# Changes at the interface of an antibody Fv with a stress-response A/B barrel protein

The target was a stress-response A/B barrel domain-containing protein from leotiomyceta.

Target sequence: MSSGYVKRTTLFKIPEKNIDLVLKQYEVLRKTAVKDGKPYIVSNVARRITNTSSPLSEGFTISSQSVFRSKEDHDFYDKECPAHAELKKVTGSVRTGIMTVVTEGEWPEPKL

Starting Fv, with each chain numbered sequentially: VH: QVQLQESGPGLVAPSQSLSITCTVSGFSLTQYDVNWVRQPPGKGLEWLGMIDYDGDTGYNSALKSRLSISKDNSKSQVFLKMNSLHTDDTARYYCARGLGAPGTYWGQGTTLTVSS VL: DIVLTQSPASLSASVGETVTITCRASGNVKIYLAWYQQKQGKSPQLLVYSTSNLEDGVPSRFSGSGSGTQYSLKINSLQPEDFGSYYCQHSYDDPWTFGGGTKLEIK

Predicted complex (target, then binder):
């Protein structure tokens, strides 16, 4: 059974003047996201994209990477989590585009 | 170029159903949210509902029992369906990419008249 | 539902004047308040998002401000092309709502 960790990458197109607002809300997400009263997000990192002047970044300005123990926890994040709902209000107010991809793999990541 | 174009029946009888299609180009429905807004003649704007990039929907609470929004990402189409039409539903119907966020684009709108 | 009440409902002003349109929310909408302009016979156009951010291409004579339940759109040095209707809109809670509109007429 391939029931390894679930990894979610979300990229946002957010104007420069609004990036810090979004990154601040990711801090709130990390502090407040709970399932059954307990923290459940294994890892989240949200950062500015640095190659925004390149066409290769396609206008994306923020990258978020999250790790969950299971598909059940990812589905809770995606559909139920109140902290994620608050994040979506903030990102929805200032983003022009979004891309979300989900992969499976081991955690921690293999060392080189 | 980002474009949105609404297409609907124009004239419908009371108690019948409405189906309006928003055909989009220049962007992917998996990356952007689409909203529906209507405007009765000589009146203000009324939010009807939305479907987000992920397929989740939200609806105007007064109209929720009669509204359904769906999309086909591969065809670049968003659908508004409204049942049990009244003459009060006579309006210009718009779709918009986004709403209340930067880079909002509106279609030209399509007029629906509900009349016997 | 959060109700947005705009005032005034209509306004006449001369070119060169400064006008202010207000939007009062029945509940706190935080920063999630936008303003639209609609010229007669045209689709609405976004002017301001997130309370005070101007959409690209919008002249700097437009500005938005406010917090909580009280928001304003200010137009400095009114121009003939500013004639039309203005709407506020919140995107804080589901359902989203528009204000009732303000019709701006040039004297």
């Amino acid at each position: 059974m391939s029931s390894g960790y679930v990894k979610r990458t979300t990229l946002f197109k957010i104007p420069e003047k609004n990036i810090d607002l979004v990154l601040k809300q990711y801090e709130v997400l990390r502090k407040t996201a709970v399932k059954d009263g307990k923290p459940y997000i294994v890892s989240n990192v949200a950062r500015r994209i640095t190659n925004t002047s390149s066409p290769l970044s396609e206008g994306f300005t923020i990258s978020s990477q999250s790790v969950f123990r299971s598909k059940e926890d990812h589905d809770f994040y995606d559909k139920e989590c109140p902290a994620h709902a608050e994040l979506k209000k903030v990102t929805g107010s200032v983003r022009t585009g979004i891309m979300t991809v989900v992969t499976e793999g081991e955690w921690p990541e293999p060392k080189l | 170029q980002v474009q949105l174009q609404e297409s609907g029946p124009g004239l419908v009888a009371p108690s019948q159903s409405l189906s309006i299609t928003c055909t989009v180009s220049g962007f992917s429905l998996t990356q952007y949210d689409v909203n529906w807004v209507r405007q009765p003649p000589g009146k203000g704007l009324e939010w009807l509902g939305m479907i987000d990039y992920d397929g989740d929907t939200g609806y105007n609470s007064a109209l929720k029992s009669r509204l359904s929004i769906s999309k086909d990402n591969s065809k670049s189409q968003v659908f508004l369906k409204m049942n049990s039409l009244h003459t009060d539903d006579t309006a210009r119907y718009y779709c918009a990419r986004g709403l209340g966020a930067p880079g909002t684009y509106w279609g030209q709108g399509t007029t629906l008249t509900v009349s016997s | 539902d959060i109700v947005l009440t705009q005032s005034p409902a209509s306004l006449s002003a001369s070119v060169g004047e400064t006008v202010t349109i207000t939007c009062r929310a029945s509940g706190n909408v935080k920063i999630y308040l936008a303003w639209y302009q609609q010229k007669q016979g045209k689709s609405p156009q976004l002017l301001v998002y997130s309370t005070s951010n101007l959409e690209d291409g919008v002249p700097s004579r437009f500005s938005g401000s406010g917090s909580g339940t009280q928001y304003s759109l200010k137009i400095n040095s009114l121009q003939p092309e500013d004639f039309g209707s203005y709407y506020c809109q919140h995107s804080y809670d589901d359902p989203w709502t528009f204000g009732g509109g303000t019709k701006l007429e040039i004297k």

All structures and changes in binding reported here were computed, and none was measured.

1. The first trial combined heavy-chain G103S with light-chain Y92F. The glycine, in CDR-H3, had grazed target T96, and the tyrosine, in CDR-L3, had rested against target K89. Compared with the starting design, the first baseline, predicted binding was far inferior. No reliable pose emerged, so the cost of the added serine side chain could not be separated from that of the lost hydroxyl.

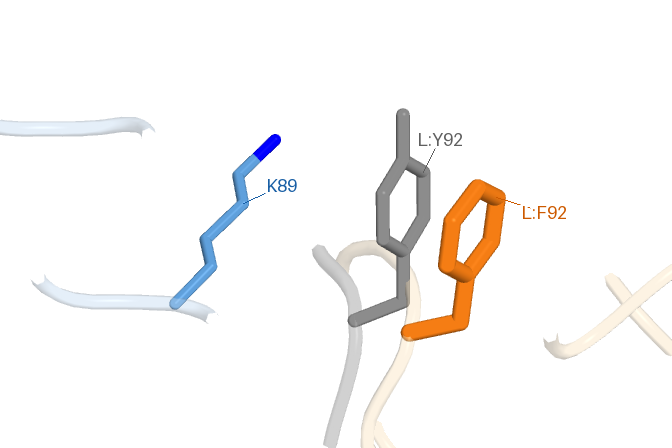
Light-chain Y92F beside target K89, with the old side chain gray, the new one orange and target residues blue, as in all close-ups. These views use one predicted model apiece and draw its polar contacts as dashes; only those that persist from model to model count as bonds in the text.

2. Heavy-chain G103N was paired with light-chain Y49W, which replaced a framework tyrosine hydrogen-bonded to target N18. In the prediction, the pair seemed to hurt binding severely. The complex could not be modelled with confidence. Tryptophan lacks the tyrosine's hydroxyl, and asparagine may have crowded a loop position suited to glycine.

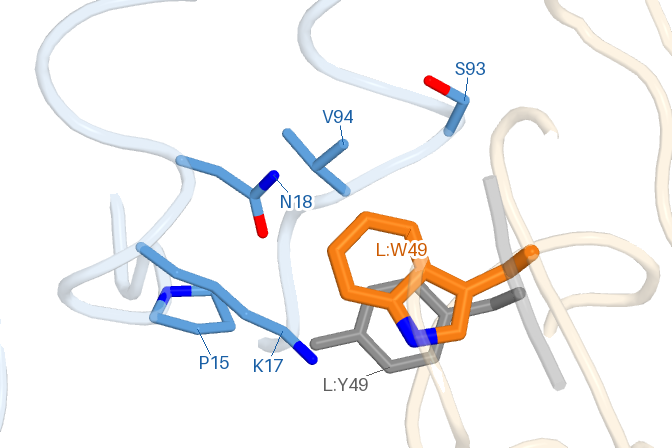
Light-chain Y49W with target P15, K17, N18, S93 and V94.

3. Light-chain Y32K/N53W altered a CDR-L1 tyrosine lying across target K89, V90 and S93, and a CDR-L2 asparagine against target K17. The variant was expected to bind much less avidly than the baseline. Its placement was uncertain, but exchanging a broad ring for a positive charge beside target K89 was a plausible liability.

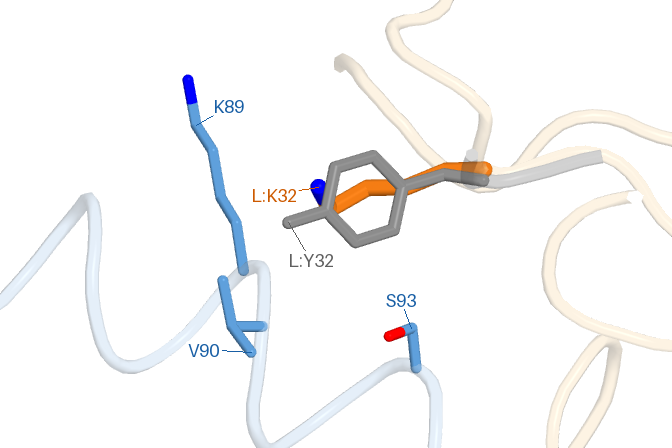
Light-chain Y32K with target K89, V90 and S93.

4. Heavy-chain D33G/P102H replaced the CDR-H1 aspartate that formed a salt bridge with target R95 and the CDR-H3 proline nestled against target P15, V94 and T96. Computed binding fell far below the baseline, with no dependable pose. Losing either the charge pair or the compact nonpolar ring could have been responsible.

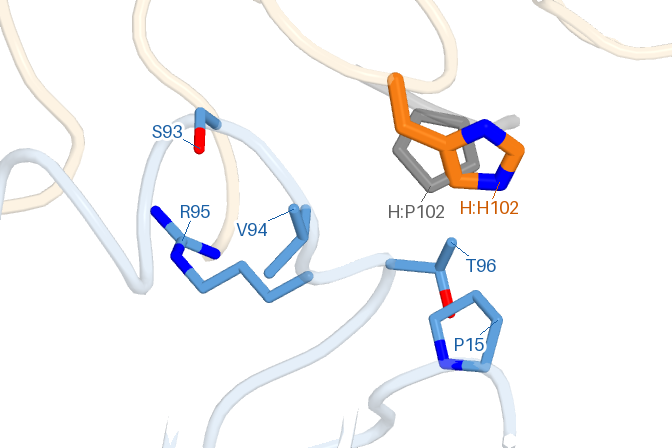
Heavy-chain P102H with target P15, S93, V94, R95 and T96.

5. Heavy-chain Q31D/G100F came next. The CDR-H1 glutamine had lain against target I98 and shared a backbone hydrogen bond with it, while the CDR-H3 glycine had brushed target S93. The changes appeared very harmful to predicted binding, and the docking was unresolved. A short, charged aspartate may cover isoleucine poorly, and phenylalanine may have strained the loop.

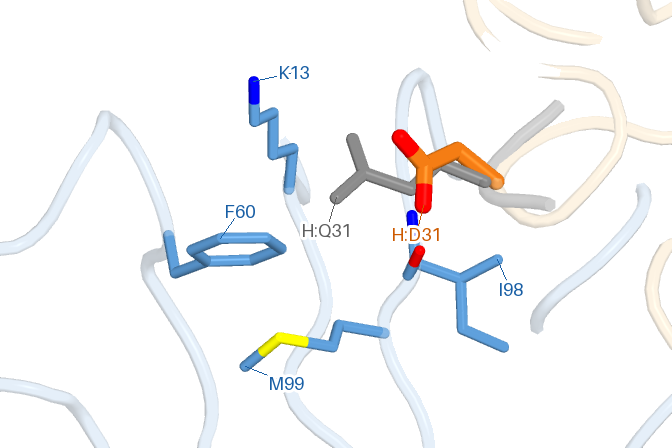
Heavy-chain Q31D with target K13, F60, I98 and M99.

6. Heavy-chain Y53E alone replaced the CDR-H2 ring that leaned on target R95 and I98. The variant was predicted to bind far less avidly than the baseline, and no credible pose was found. Although glutamate could in principle pair with arginine, this site probably needed the ring's flat surface against both target side chains.

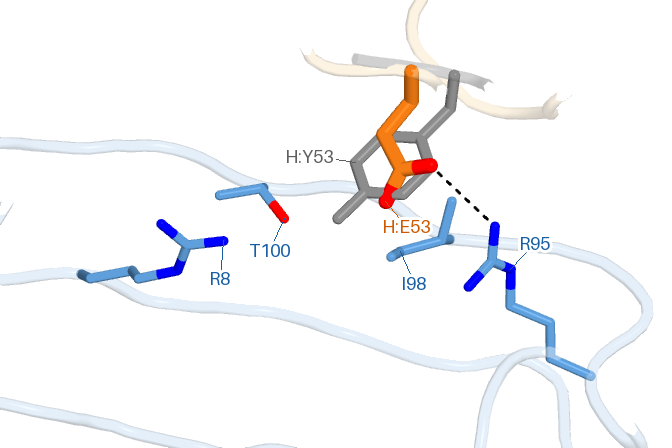
Heavy-chain Y53E with target R8, R95, I98 and T100.

7. Heavy-chain T104S, at a CDR-H3 position without lasting target contact, accompanied light-chain N53Y, beside target K17. Set against the baseline, modelled binding was far superior, and both changes were carried forward. The serine still made no stable contact, and the tyrosine met the same lysine. Its ring may have covered the lysine's aliphatic stem better, but the contacts neither explained so large a gain nor assigned it to one change.

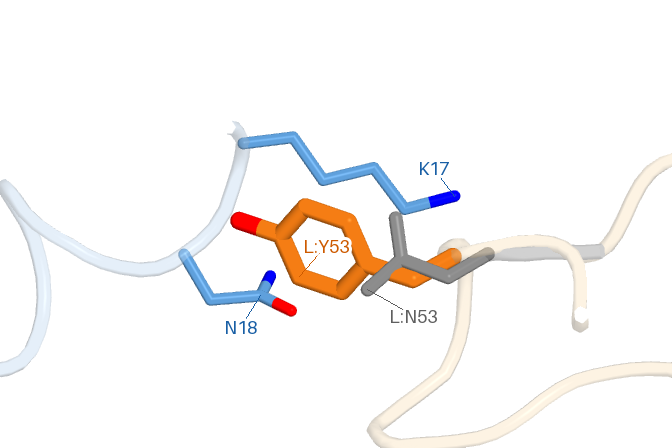
Light-chain N53Y with target K17 and N18.

8. Heavy-chain G103P and light-chain Y53P put prolines in place of the glycine near target T96 and the new tyrosine against target K17. They seemed to damage predicted binding badly, leaving no trustworthy pose. Proline restricts the backbone and removes its amide hydrogen, which might have distorted either loop.

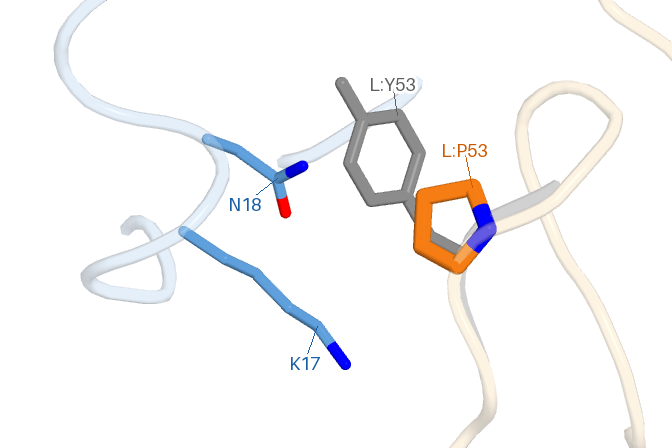
Light-chain Y53P, laid onto the earlier design's pose, with target K17 and N18.

9. Heavy-chain Q31D, at the contact with target I98, was tried with light-chain Y53N, which restored the original residue beside target K17. The variant was expected to bind much more weakly than the baseline and could not be placed reliably. The result was consistent with a preference for heavy-chain glutamine, light-chain tyrosine or both.

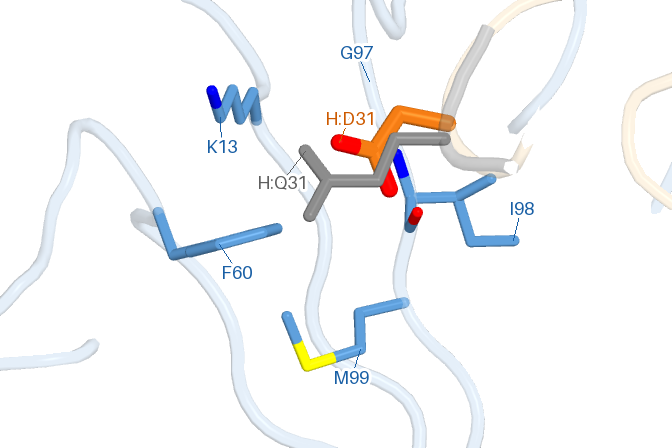
Heavy-chain Q31D, laid onto the earlier design's pose, with target K13, F60, G97, I98 and M99.

10. Heavy-chain Y32V was combined with light-chain Y92D. In the baseline, the former tyrosine had hydrogen-bonded to target K13 and covered target T96 and G97, while the latter had lain against target K89. Predicted binding was superior, and the pair entered the baseline. The valine only skimmed T96, and heavy-chain Q31 lost its packing against target I98. However, the aspartate formed a salt bridge with K89, and light-chain K30 gained one with target E86 while also nearing K89's like charge. The new charge pairs plausibly outweighed the losses, although neither change was tested alone.

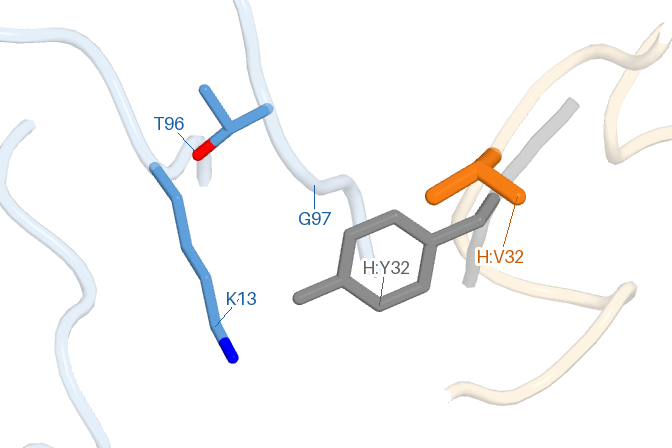
Heavy-chain Y32V with target K13, T96 and G97.

11. Heavy-chain P102L and light-chain Y53A replaced the proline against target P15, V94 and T96 and the ring against target K17. The computed effect on binding was strongly adverse. Leucine kept P15 and V94 and gained a backbone hydrogen bond to target S93, but lost T96, while alanine held no lasting contact. Heavy-chain Q31 also lost its backbone bond to target I98, suggesting a shift that new polar contacts elsewhere did not offset.

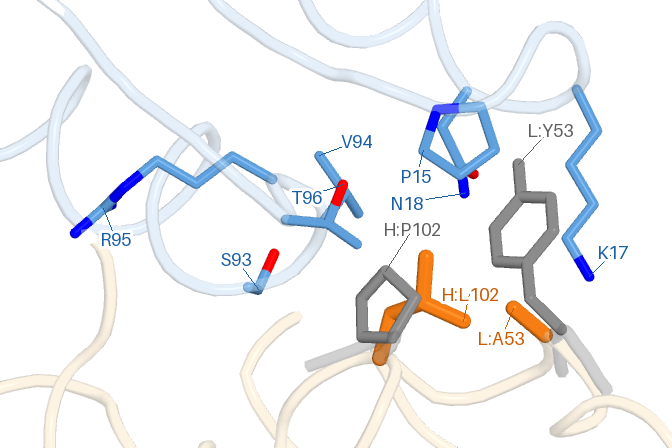
Heavy-chain P102L and light-chain Y53A with target P15, K17, N18, S93, V94, R95 and T96.

12. Heavy-chain D33N/R97L neutralised the salt-bridge partner of target R95 and a CDR-H3 arginine that lightly touched target T96. The variant was predicted to bind far less avidly than the baseline, with no secure pose. Asparagine preserves aspartate's shape but not its charge, so the missing bridge was a likely contributor, though the arginine may also have mattered.

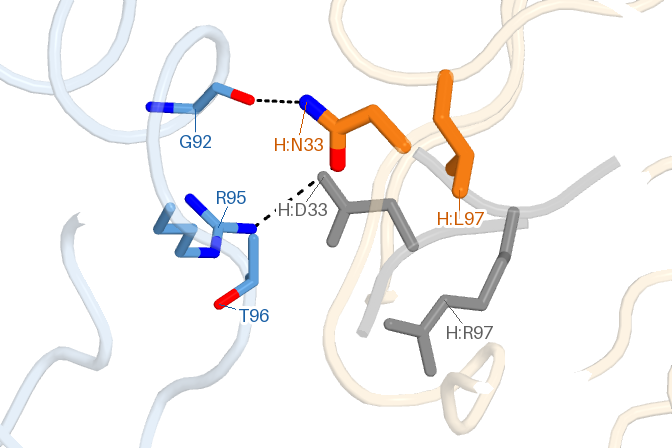
Heavy-chain D33N/R97L with target G92, R95 and T96.

13. Light-chain Y32Q/Y53L exchanged the ring spanning target K89, V90 and S93 and the ring against target K17. Modelled binding was much inferior to the baseline. Glutamine retained only K89, leucine merely grazed target N18, and heavy-chain P102 lost target T96. Neither replacement appeared to reproduce tyrosine's coverage of these helical surfaces.

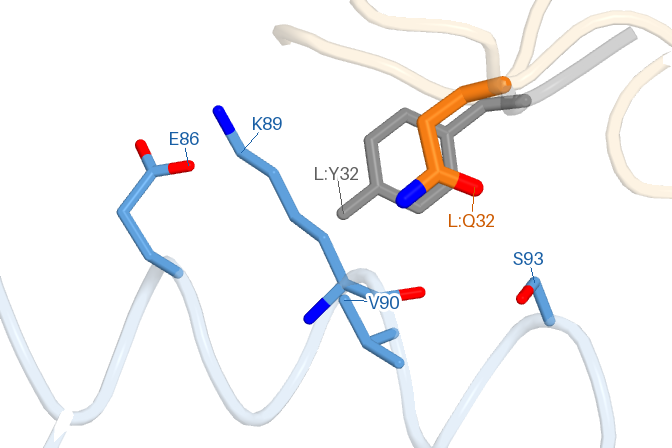
Light-chain Y32Q with target E86, K89, V90 and S93.

14. Heavy-chain T30A/P102M changed a CDR-H1 threonine at the edge of target I98 and, again, the proline against target P15, V94 and T96. The pair seemed to weaken predicted binding greatly. Alanine lost steady contact, and methionine behaved like leucine, gaining the backbone bond to target S93 but giving up T96. Heavy-chain Q31 again lost its backbone-to-backbone bond with I98. The recurrence suggested that proline's shape helped seat the heavy chain.

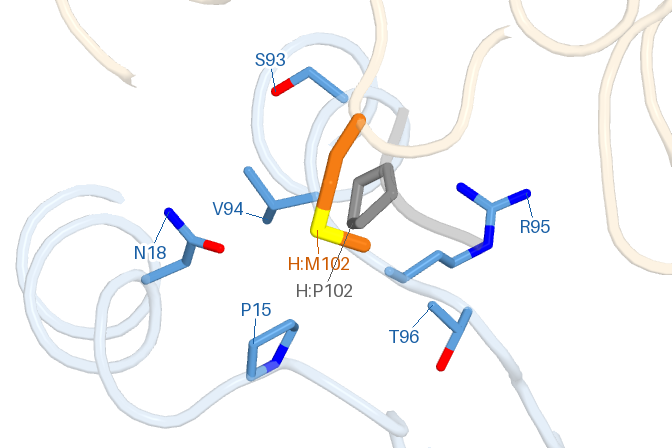
Heavy-chain P102M with target P15, N18, S93, V94, R95 and T96.

15. Light-chain S50R alone replaced a CDR-L2 serine hydrogen-bonded to the side chain and backbone of target S93. The variant was expected to bind more avidly and became the baseline. Arginine kept the side-chain bond and lay against S93 and target L21, which light-chain Y53 now also reached. Heavy-chain Q31 regained its packing with target I98, and heavy-chain R97 bonded to the backbone of target T96. The longer reach probably improved the fit enough to offset losses that included light-chain K30's bridge to target E86.

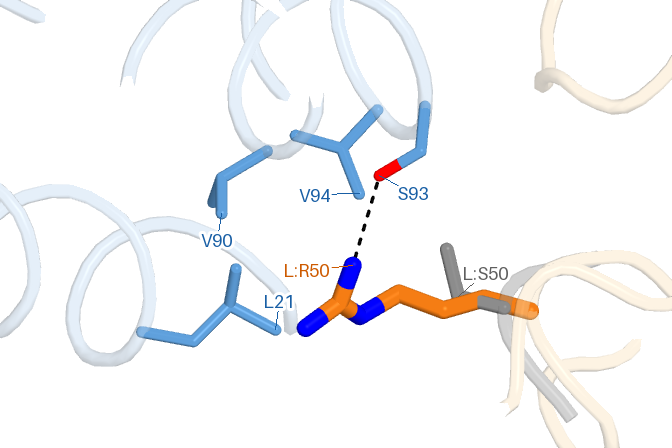
Light-chain S50R with target L21, V90, S93 and V94.

16. Heavy-chain D33N, at the salt bridge with target R95, was joined by light-chain L54F, at a CDR-L2 residue whose backbone hydrogen-bonded to target K17. Predicted binding proved far inferior to the baseline. Phenylalanine preserved that bond, whereas asparagine scarcely met R95, and neighbouring heavy-chain contacts with target P15, T96 and I98 were lost. This pointed to the missing charge without excluding an effect of phenylalanine.

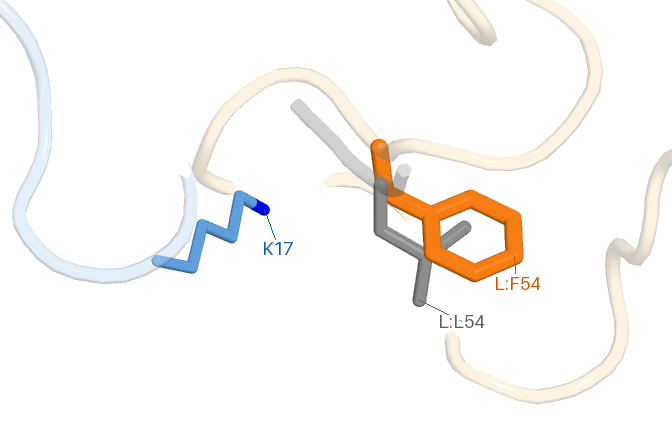
Light-chain L54F with target K17.

17. Heavy-chain G100Y and light-chain D92N replaced the glycine skirting target S93 and an aspartate bridged to target K89. Together they appeared to impair computed binding severely. Tyrosine reached target G92, while asparagine reduced the salt bridge to a hydrogen bond. Heavy-chain R97 lost its bond to target T96, and light-chain Y53 left target L21. Added bulk, lost charge or both may have unsettled the interface.

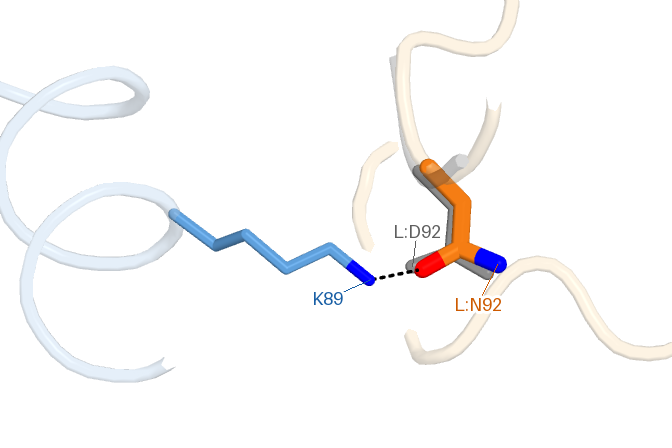
Light-chain D92N with target K89.

The best design overall came from trial 15 and carried heavy-chain Y32V/T104S and light-chain S50R/N53Y/Y92D. It was predicted to bind far better than the starting Fv, with a confidently modelled interface.

Final sequence: VH: QVQLQESGPGLVAPSQSLSITCTVSGFSLTQVDVNWVRQPPGKGLEWLGMIDYDGDTGYNSALKSRLSISKDNSKSQVFLKMNSLHTDDTARYYCARGLGAPGSYWGQGTTLTVSS VL: DIVLTQSPASLSASVGETVTITCRASGNVKIYLAWYQQKQGKSPQLLVYRTSYLEDGVPSRFSGSGSGTQYSLKINSLQPEDFGSYYCQHSDDDPWTFGGGTKLEIK

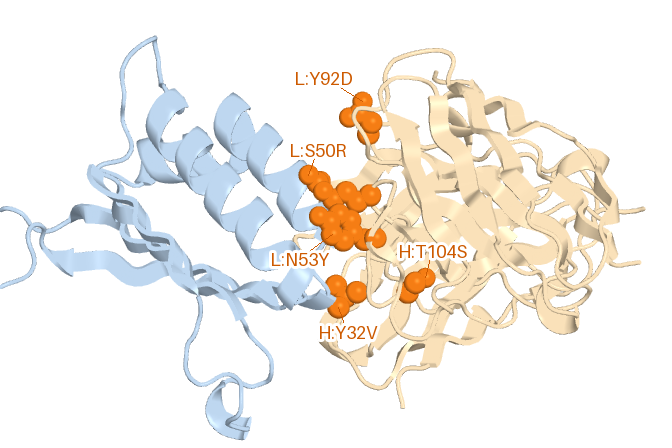
The final complex, with the target pale blue, the binder pale orange and the side chains that differ from the start as orange spheres.

Overall, the predictions favored acidic partners for the target's exposed basic residues: heavy-chain D33 for R95, and light-chain D92 and D93 for K89. They also favored tyrosine rings, with heavy-chain Y53 over target R95 and I98, light-chain Y32 over target K89 and S93, light-chain Y49 at target N18, and light-chain Y53 over target K17 and L21. A long light-chain R50 suited the span from target S93 to L21, compact heavy-chain P102 suited the patch at target P15, V94 and T96, and heavy-chain Q31 held target I98 through backbone bonding and packing. Not every ring was needed, since the tyrosines at heavy-chain 32 and light-chain 92 were replaced together with a predicted gain.

The predictions disfavored neutralising heavy-chain D33 or light-chain D92, replacing the retained tyrosines or heavy-chain P102, placing aspartate at heavy-chain 31, and adding side chains at heavy-chain G100 or G103. Only heavy-chain Y53E and light-chain S50R were tested singly, so the other preferences remain inferences from paired changes.